A binder for this bacterial sialidase domain-containing protein faced a mixed chemical problem. The site offered a strand edge, whose backbone needed hydrogen-bond partners, beside aromatic and aliphatic side chains that needed a close-fitting cover. The starting design, a 71-residue minibinder, met it with a short strand and two helices.

Target sequence: MIVGLYSDGFDFATAIYSDDLGKNWTMSEPMVGGGNIQPSFARKKNGTLVAYMRDNGPAPKRVHVAESTDLGKTWGKVHDHPLLPNPGAGLELMNLRDGRFLVIYNDTESGRHNLAVALSEDEGKTFRWKRYLER

Starting binder: QSELSSYRLNVKLPKSGLSKEEGFKRFKEFVKKLLKKLNKALKKNPGASVEEIYEILRKAFDKVQKEFEKQ

Modelled complex:
């Protein structure tokens, strides 16, 4: 079990996690990058956790990404998603029941328009299905 | 087993102009207090469902947040 924690105005993100089905909770190591906050999570089939984060930092404006191979205890280097822009707005990442990634995000580098829903069948490498909820 | 939804918590730190380092130190203090309250409450509720665990977490978070806002 994992819950994202962040603080507006300080540009950092972390999580609390439980590896015993919610009996005990621990703070993860922070997800350190160039202004990432508001983490949301999906899980790969191999058990790797993926965090997508709002970009509260400078251009280029992209979704920030980190991965954990130890169930959220430690996180790899935060990096830009190569395909998903982020205008400094919150976004949502989740697994569908079949394991596909679903992302809800503003498909733009600035503003809060182009609200889109996108699906990935390859665990976030590509998002071939996309529909706009608002332009 | 684990819930990976959009459930996330915004820790509101004191409104004074803290540096990023001071903010992170205060953030860690908040989370340590939160974990103490949360783990203590979970020991009192050993059969808690996933939904009940998140309710206990939210209550513990709100209590620690109020304590920080008074200081």
């Amino acid at each position: 079990m994992i819950v994202g924690l962040y603080s507006d105005g300080f540009d950092f993100a972390t999580a609390i996690y439980s590896d015993d089905l919610g009996k005990n909770w621990t703070m993860s190591e922070p997800m350190v990058g160039g202004g990432n906050i508001q983490p949301s999570f999906a899980r790969k089939k191999n058990g790797t956790l993926v965090a997508y984060m709002r970009d509260n930092g400078p251009a280029p404006k992209r979704v920030h990404v980190a991965e954990s191979t130890d169930l959220g205890k430690t996180w790899g280097k935060v990096h830009d998603h190569p395909l998903l822009p982020n205008p400094g707005a919150g976004l949502e990442l989740m697994n569908l029941r079949d394991g596909r990634f679903l992302v809800i995000y503003n498909d733009t580098e600035s503003g809060r328009h182009n609200l889109a829903v996108a699906l990935s069948e390859d665990e976030g490498k590509t998002f071939r299905w996309k529909r706009y909820l608002e332009r | 087993q684990s819930e990976l939804s959009s459930y996330r918590l915004n820790v509101k730190l004191p409104k004074s102009g803290l540096s990023k380092e001071e903010g992170f130190k205060r953030f860690k203090e908040f989370v340590k207090k939160l974990l103490k309250k949360l783990n203590k409450a979970l020991k009192k509720n050993p059969g808690a469902s996933v939904e009940e665990i998140y309710e206990i977490l939210r209550k513990a978070f709100d209590k620690v947040q109020k304590e920080f806002e008074k200081q």

Every structure, and every verdict on whether a change helped binding, was computed rather than measured. Each round was compared with the parent sequence, the best design up to that point, and changes were always made in the binder.

The first round changed N to Y at position 10, where the strand asparagine lay against target Y6 and hydrogen-bonded to D8. Given this change, the binder was predicted to bind about as before, and the parent stayed. Tyrosine added packing on target S7 and D8 and kept a hydrogen bond to D8, but lost the one to its backbone, plausibly an even trade.

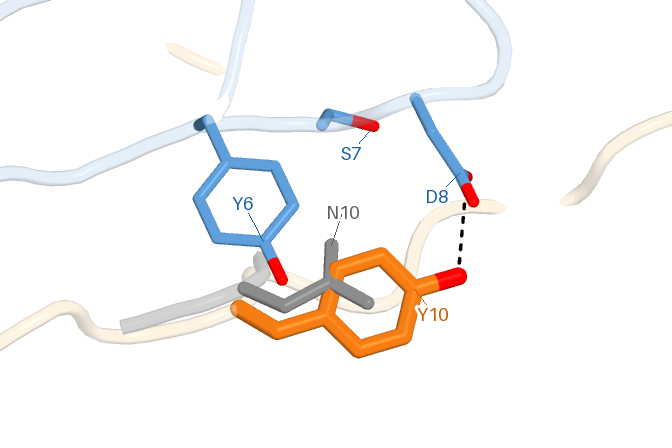
N to Y at position 10 near target Y6, S7 and D8, with the old side chain gray, the new one orange and target residues blue. Each close-up shows one of several predicted models, with close polar atoms joined by dashes; only those that persist from model to model count as bonds in the text.

Next came F to M at position 24, in the first helix, where the ring rested on target F12 and P30. In predicted binding, the variant was greatly improved, and it became the parent. Methionine kept the same partners, while binder K20, F27 and K28 gained contact with target F12, A13 and P30, respectively, and a few contacts elsewhere lapsed. A flexible chain probably let the helix settle better than a rigid ring had.

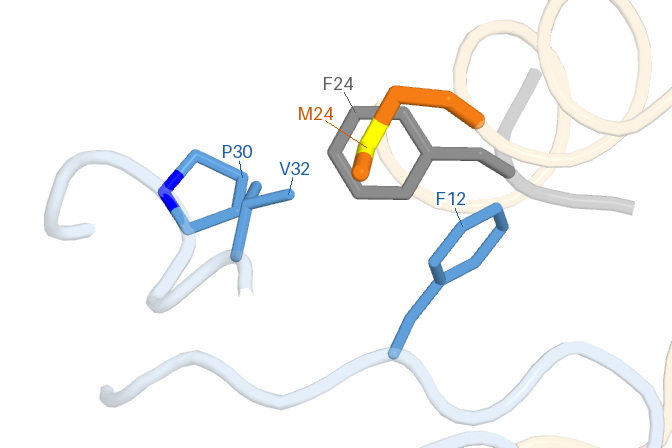
F to M at position 24, beside target F12, P30 and V32.

Round three changed S to K at position 5, a loop residue with no lasting target contact. For modelled binding this was detrimental, and it was dropped. Lysine found no steady partner either, so the contacts did not explain the loss.

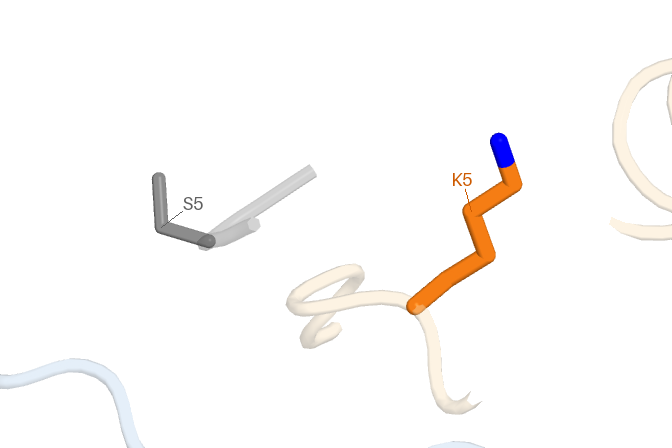
S to K at position 5, with the old binder overlaid on the new pose and no target residue close enough to draw.

Round four changed L to H at position 35, where the first helix packed against target I16, W25, T26 and M27. The expected result was weaker binding, so leucine stayed. Histidine touched M27 and hydrogen-bonded to the W25 backbone, while binder N39 lost its own bond to that backbone. A polar ring seemed a poor fit for this largely hydrophobic patch.

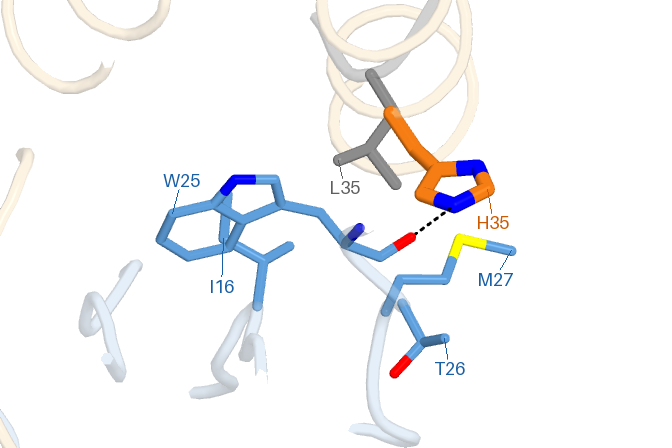
L to H at position 35, among target I16, W25, T26 and M27.

Round five changed K to Y at position 20, a first-helix residue leaning on target F12. The prediction came down to poorer binding, and the change was discarded. Tyrosine also packed on F12, while binder F27 traded target A13 for L5. The ring may have nudged the helix, though the evidence was thin.

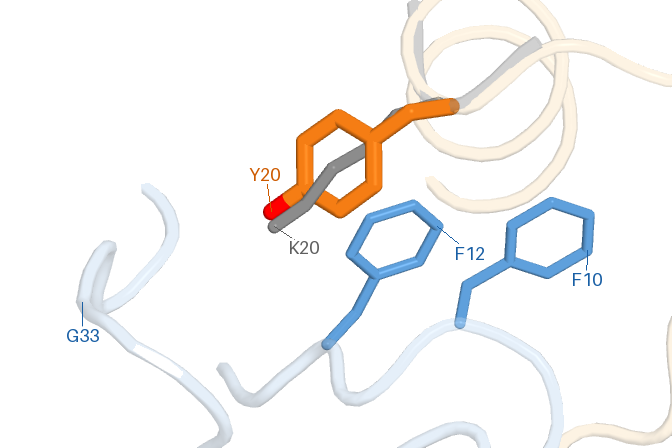
K to Y at position 20, near target F10, F12 and G33.

Round six changed R to K at position 8. This strand arginine packed on target Y6, Q38 and P39, hydrogen-bonded to the L91 backbone and formed a salt bridge with E92. The change registered as probably neutral for predicted affinity and was not kept. Lysine, also long and positive, preserved all those interactions and reached target S40.

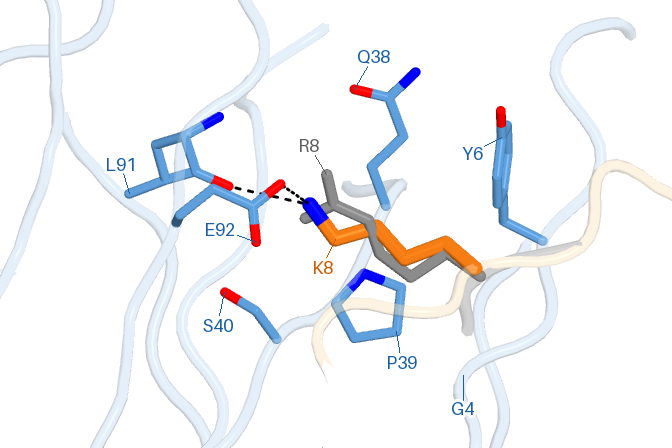
R to K at position 8, with target Y6, Q38, P39, S40, L91 and E92.

Round seven changed M to Y at position 24, the methionine over target F12 and P30. With tyrosine, the binder was expected to bind far worse, so methionine remained. Tyrosine touched the same residues, but the surrounding contacts reverted to the pattern seen with phenylalanine. That strengthened the inference that a ring here kept the helix from seating well.

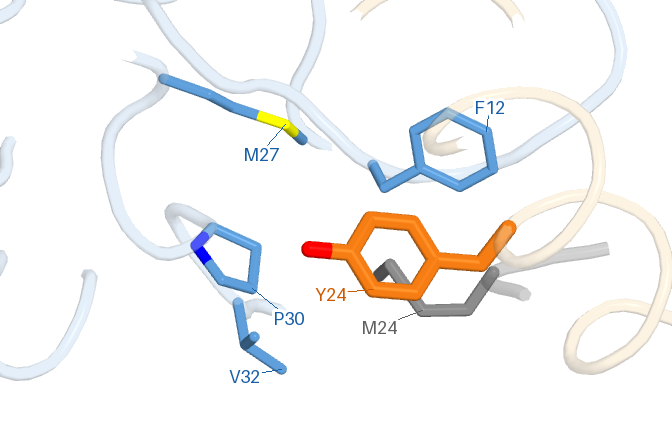
M to Y at position 24, beside target F12, M27, P30 and V32.

Round eight changed R to W at position 8, replacing the salt-bridge partner of target E92. The variant's computed binding was essentially unchanged, and the parent stood. Tryptophan lost the bridge but packed on target Y6, Q38, P39 and L91 and hydrogen-bonded to the Q38 and P39 backbone. Apparently these contacts could stand in for the charge.

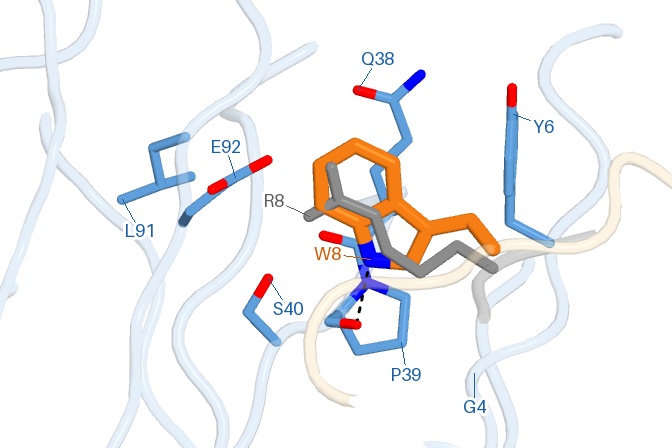
R to W at position 8, with target Y6, Q38, P39, L91 and E92.

Round nine combined S to N at position 5, which had no steady partner, with Y to W at position 54, where the second helix touched target M1 and V3. For predicted binding the pair was strongly detrimental, and it was rejected. Asparagine packed on target F41 and bonded to its backbone, while tryptophan kept V3 but lost M1. Either change could have been responsible.

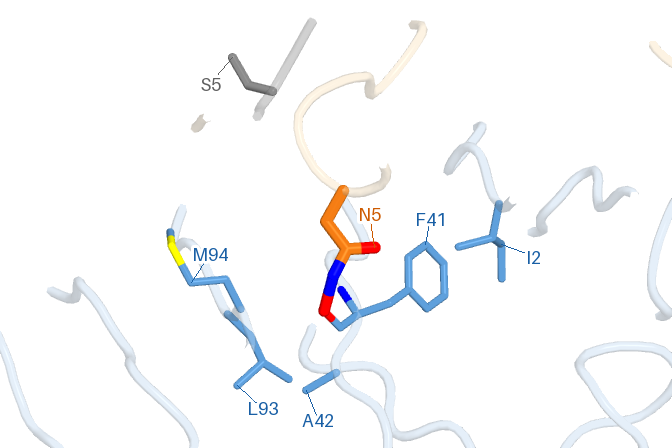
S to N at position 5 near target I2, F41 and A42, with the old binder overlaid on the new pose.

Round ten paired L to I at position 13, in a loop against target F10, with L to Y at position 35, on the patch around target W25. Together they produced much weaker modelled binding and were dropped. Isoleucine still touched F10. Tyrosine packed on W25 and bonded to its backbone but lost I16, T26 and M27, and binder N39 again lost its hydrogen bond. The echo of histidine cast suspicion on the ring, without isolating it.

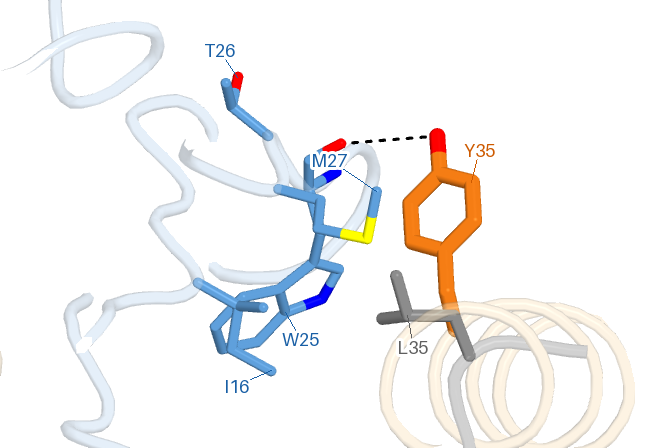
L to Y at position 35, among target I16, W25, T26 and M27.

Round eleven changed S to H at position 2, in the opening loop, with no steady hold on the target. On balance, predicted binding was unaffected, and serine stayed. Histidine likewise made no lasting contact, which probably explained the indifference.

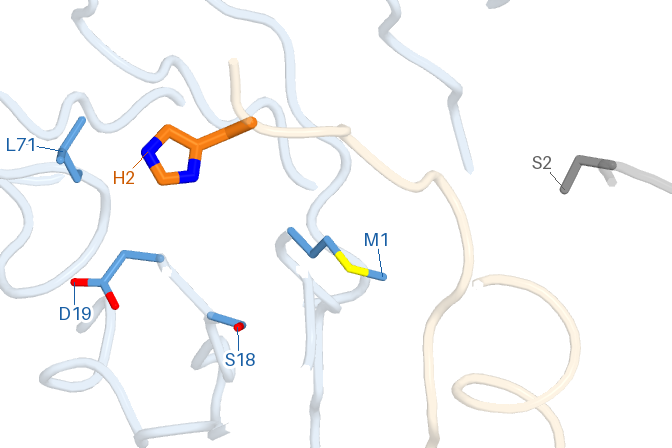
S to H at position 2 near target M1, S18, D19 and L71, with the old binder overlaid on the new pose.

Round twelve joined M to L at position 24, over target F12 and P30, with L to A at position 35, on the W25 patch. The calculation suggested little effect on affinity, so the parent remained. Leucine kept methionine's partners, consistent with a preference for aliphatic chains. Alanine only grazed target W25 and M27, but binder K28, V31 and N39 gained contacts with target E29, T14 and N24, respectively, perhaps compensating. Undersizing position 35 seemed easier to absorb than a ring, at least in this pairing.

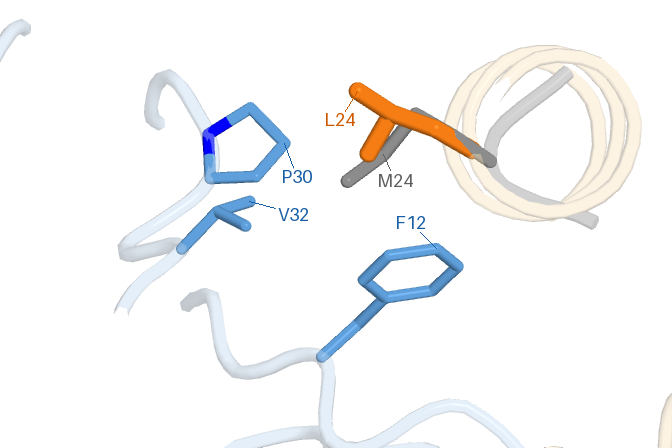
M to L at position 24, beside target F12, P30 and V32.

Round thirteen repeated R to K at position 8, opposite target E92, alongside L to F at position 18, a loop residue on target F10. So changed, the binder was expected to bind much as before, and neither change was kept. Lysine behaved as it had alone, and phenylalanine scarcely met F10, suggesting that close packing from position 18 mattered little.

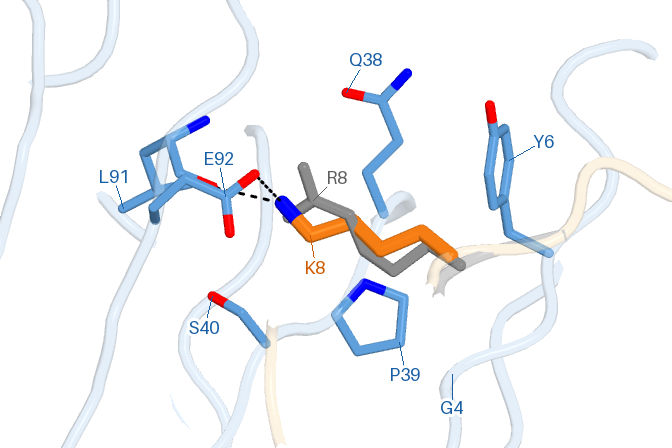
R to K at position 8, with target Y6, Q38, P39, S40, L91 and E92.

Round fourteen changed V to I at position 11, just past the strand, where the binder's backbone hydrogen-bonded to target Y6 and S7. This variant was improved in predicted binding and became the parent. Isoleucine retained those bonds and now packed on target L5. Its extra carbon probably filled a small hydrophobic gap without disturbing the backbone.

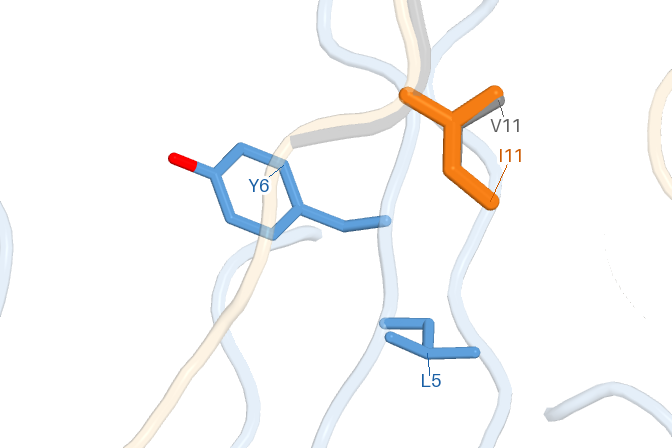
V to I at position 11, beside target L5 and Y6.

Round fifteen combined S to R at position 6, a loop residue just brushing target E92, with L to F at position 38, a first-helix residue on target W25. For computed binding the pair was beneficial, and both were carried forward. Arginine still hardly touched E92, whereas phenylalanine spanned target I16 and W25. Binder L4 also reached W25 and S5 paired with the target I2 backbone, although the second helix lost contact with target M1 and G22. Broader hydrophobic cover was a plausible cause, but neither change was tested alone.

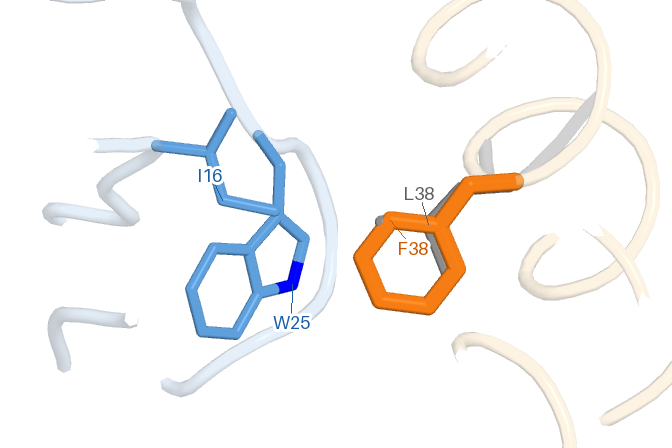
L to F at position 38, against target I16 and W25.

Round sixteen paired K to L at position 20, by then only skimming target F10 and F12, with L to F at position 35, on the W25 patch. The predicted result was far weaker binding, and the parent was retained. Leucine packed on target F12 and V32, while phenylalanine kept I16 and W25 but lost T26 and M27. Binder I11 also lost target L5. A ring at 35 was again suspect, but replacing K20 had also hurt before, so the blame could not be assigned.

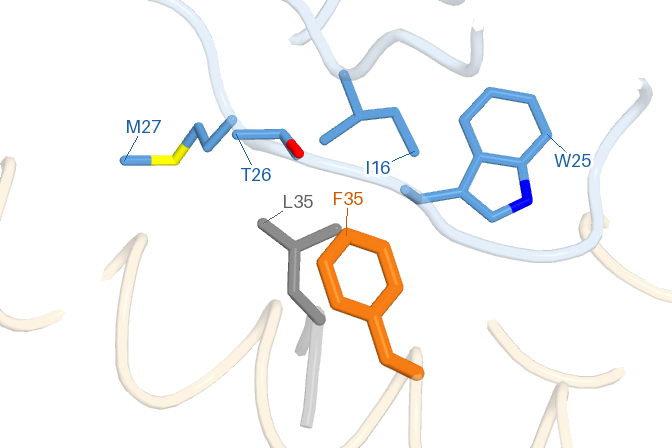
L to F at position 35, among target I16, W25, T26 and M27.

Round seventeen combined E to I at position 3, in the opening loop, with K to E at position 63, in the second helix; neither had a steady target partner. Modelled binding was all but unaffected, and the parent stayed. Both replacements also lacked lasting contacts, presumably leaving the interface as it was.

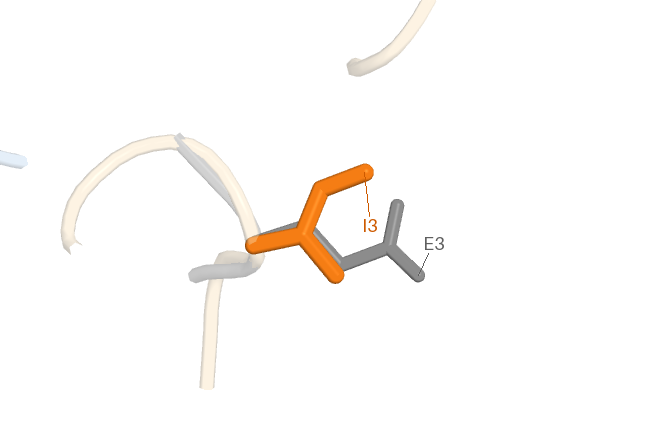
E to I at position 3, with no target residue close enough to draw.

The best design carried S to R at position 6, V to I at position 11, F to M at position 24 and L to F at position 38. It was predicted to bind far better than the start, with a confidently modelled interface.

Final binder: QSELSRYRLNIKLPKSGLSKEEGMKRFKEFVKKLLKKFNKALKKNPGASVEEIYEILRKAFDKVQKEFEKQ

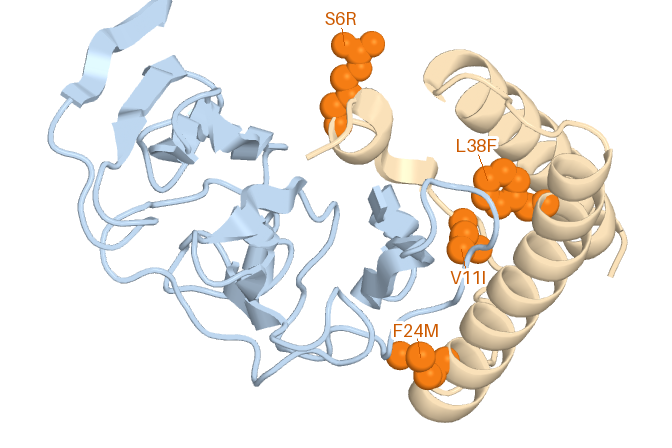
The final complex, with the target pale blue, the binder pale orange and side chains differing from the start as orange spheres.

For this target, the predictions favored backbone pairing from binder positions 9 and 11 to target G4 and Y6, with isoleucine at 11 reaching target L5. Position 8 accepted arginine, lysine or tryptophan, so its salt bridge appeared optional. Along the first helix, they favored an aliphatic chain at 24, preferably methionine, over target F12 and P30, and leucine at 35 on the W25 patch. Phenylalanine at 38 covered target I16 and W25, though it was tried only with arginine at 6. Binder F27, V31, N39 and L57 completed the main interface but were never varied. The predictions argued against rings at 24 and 35 and, less clearly, against replacing K20 or S5.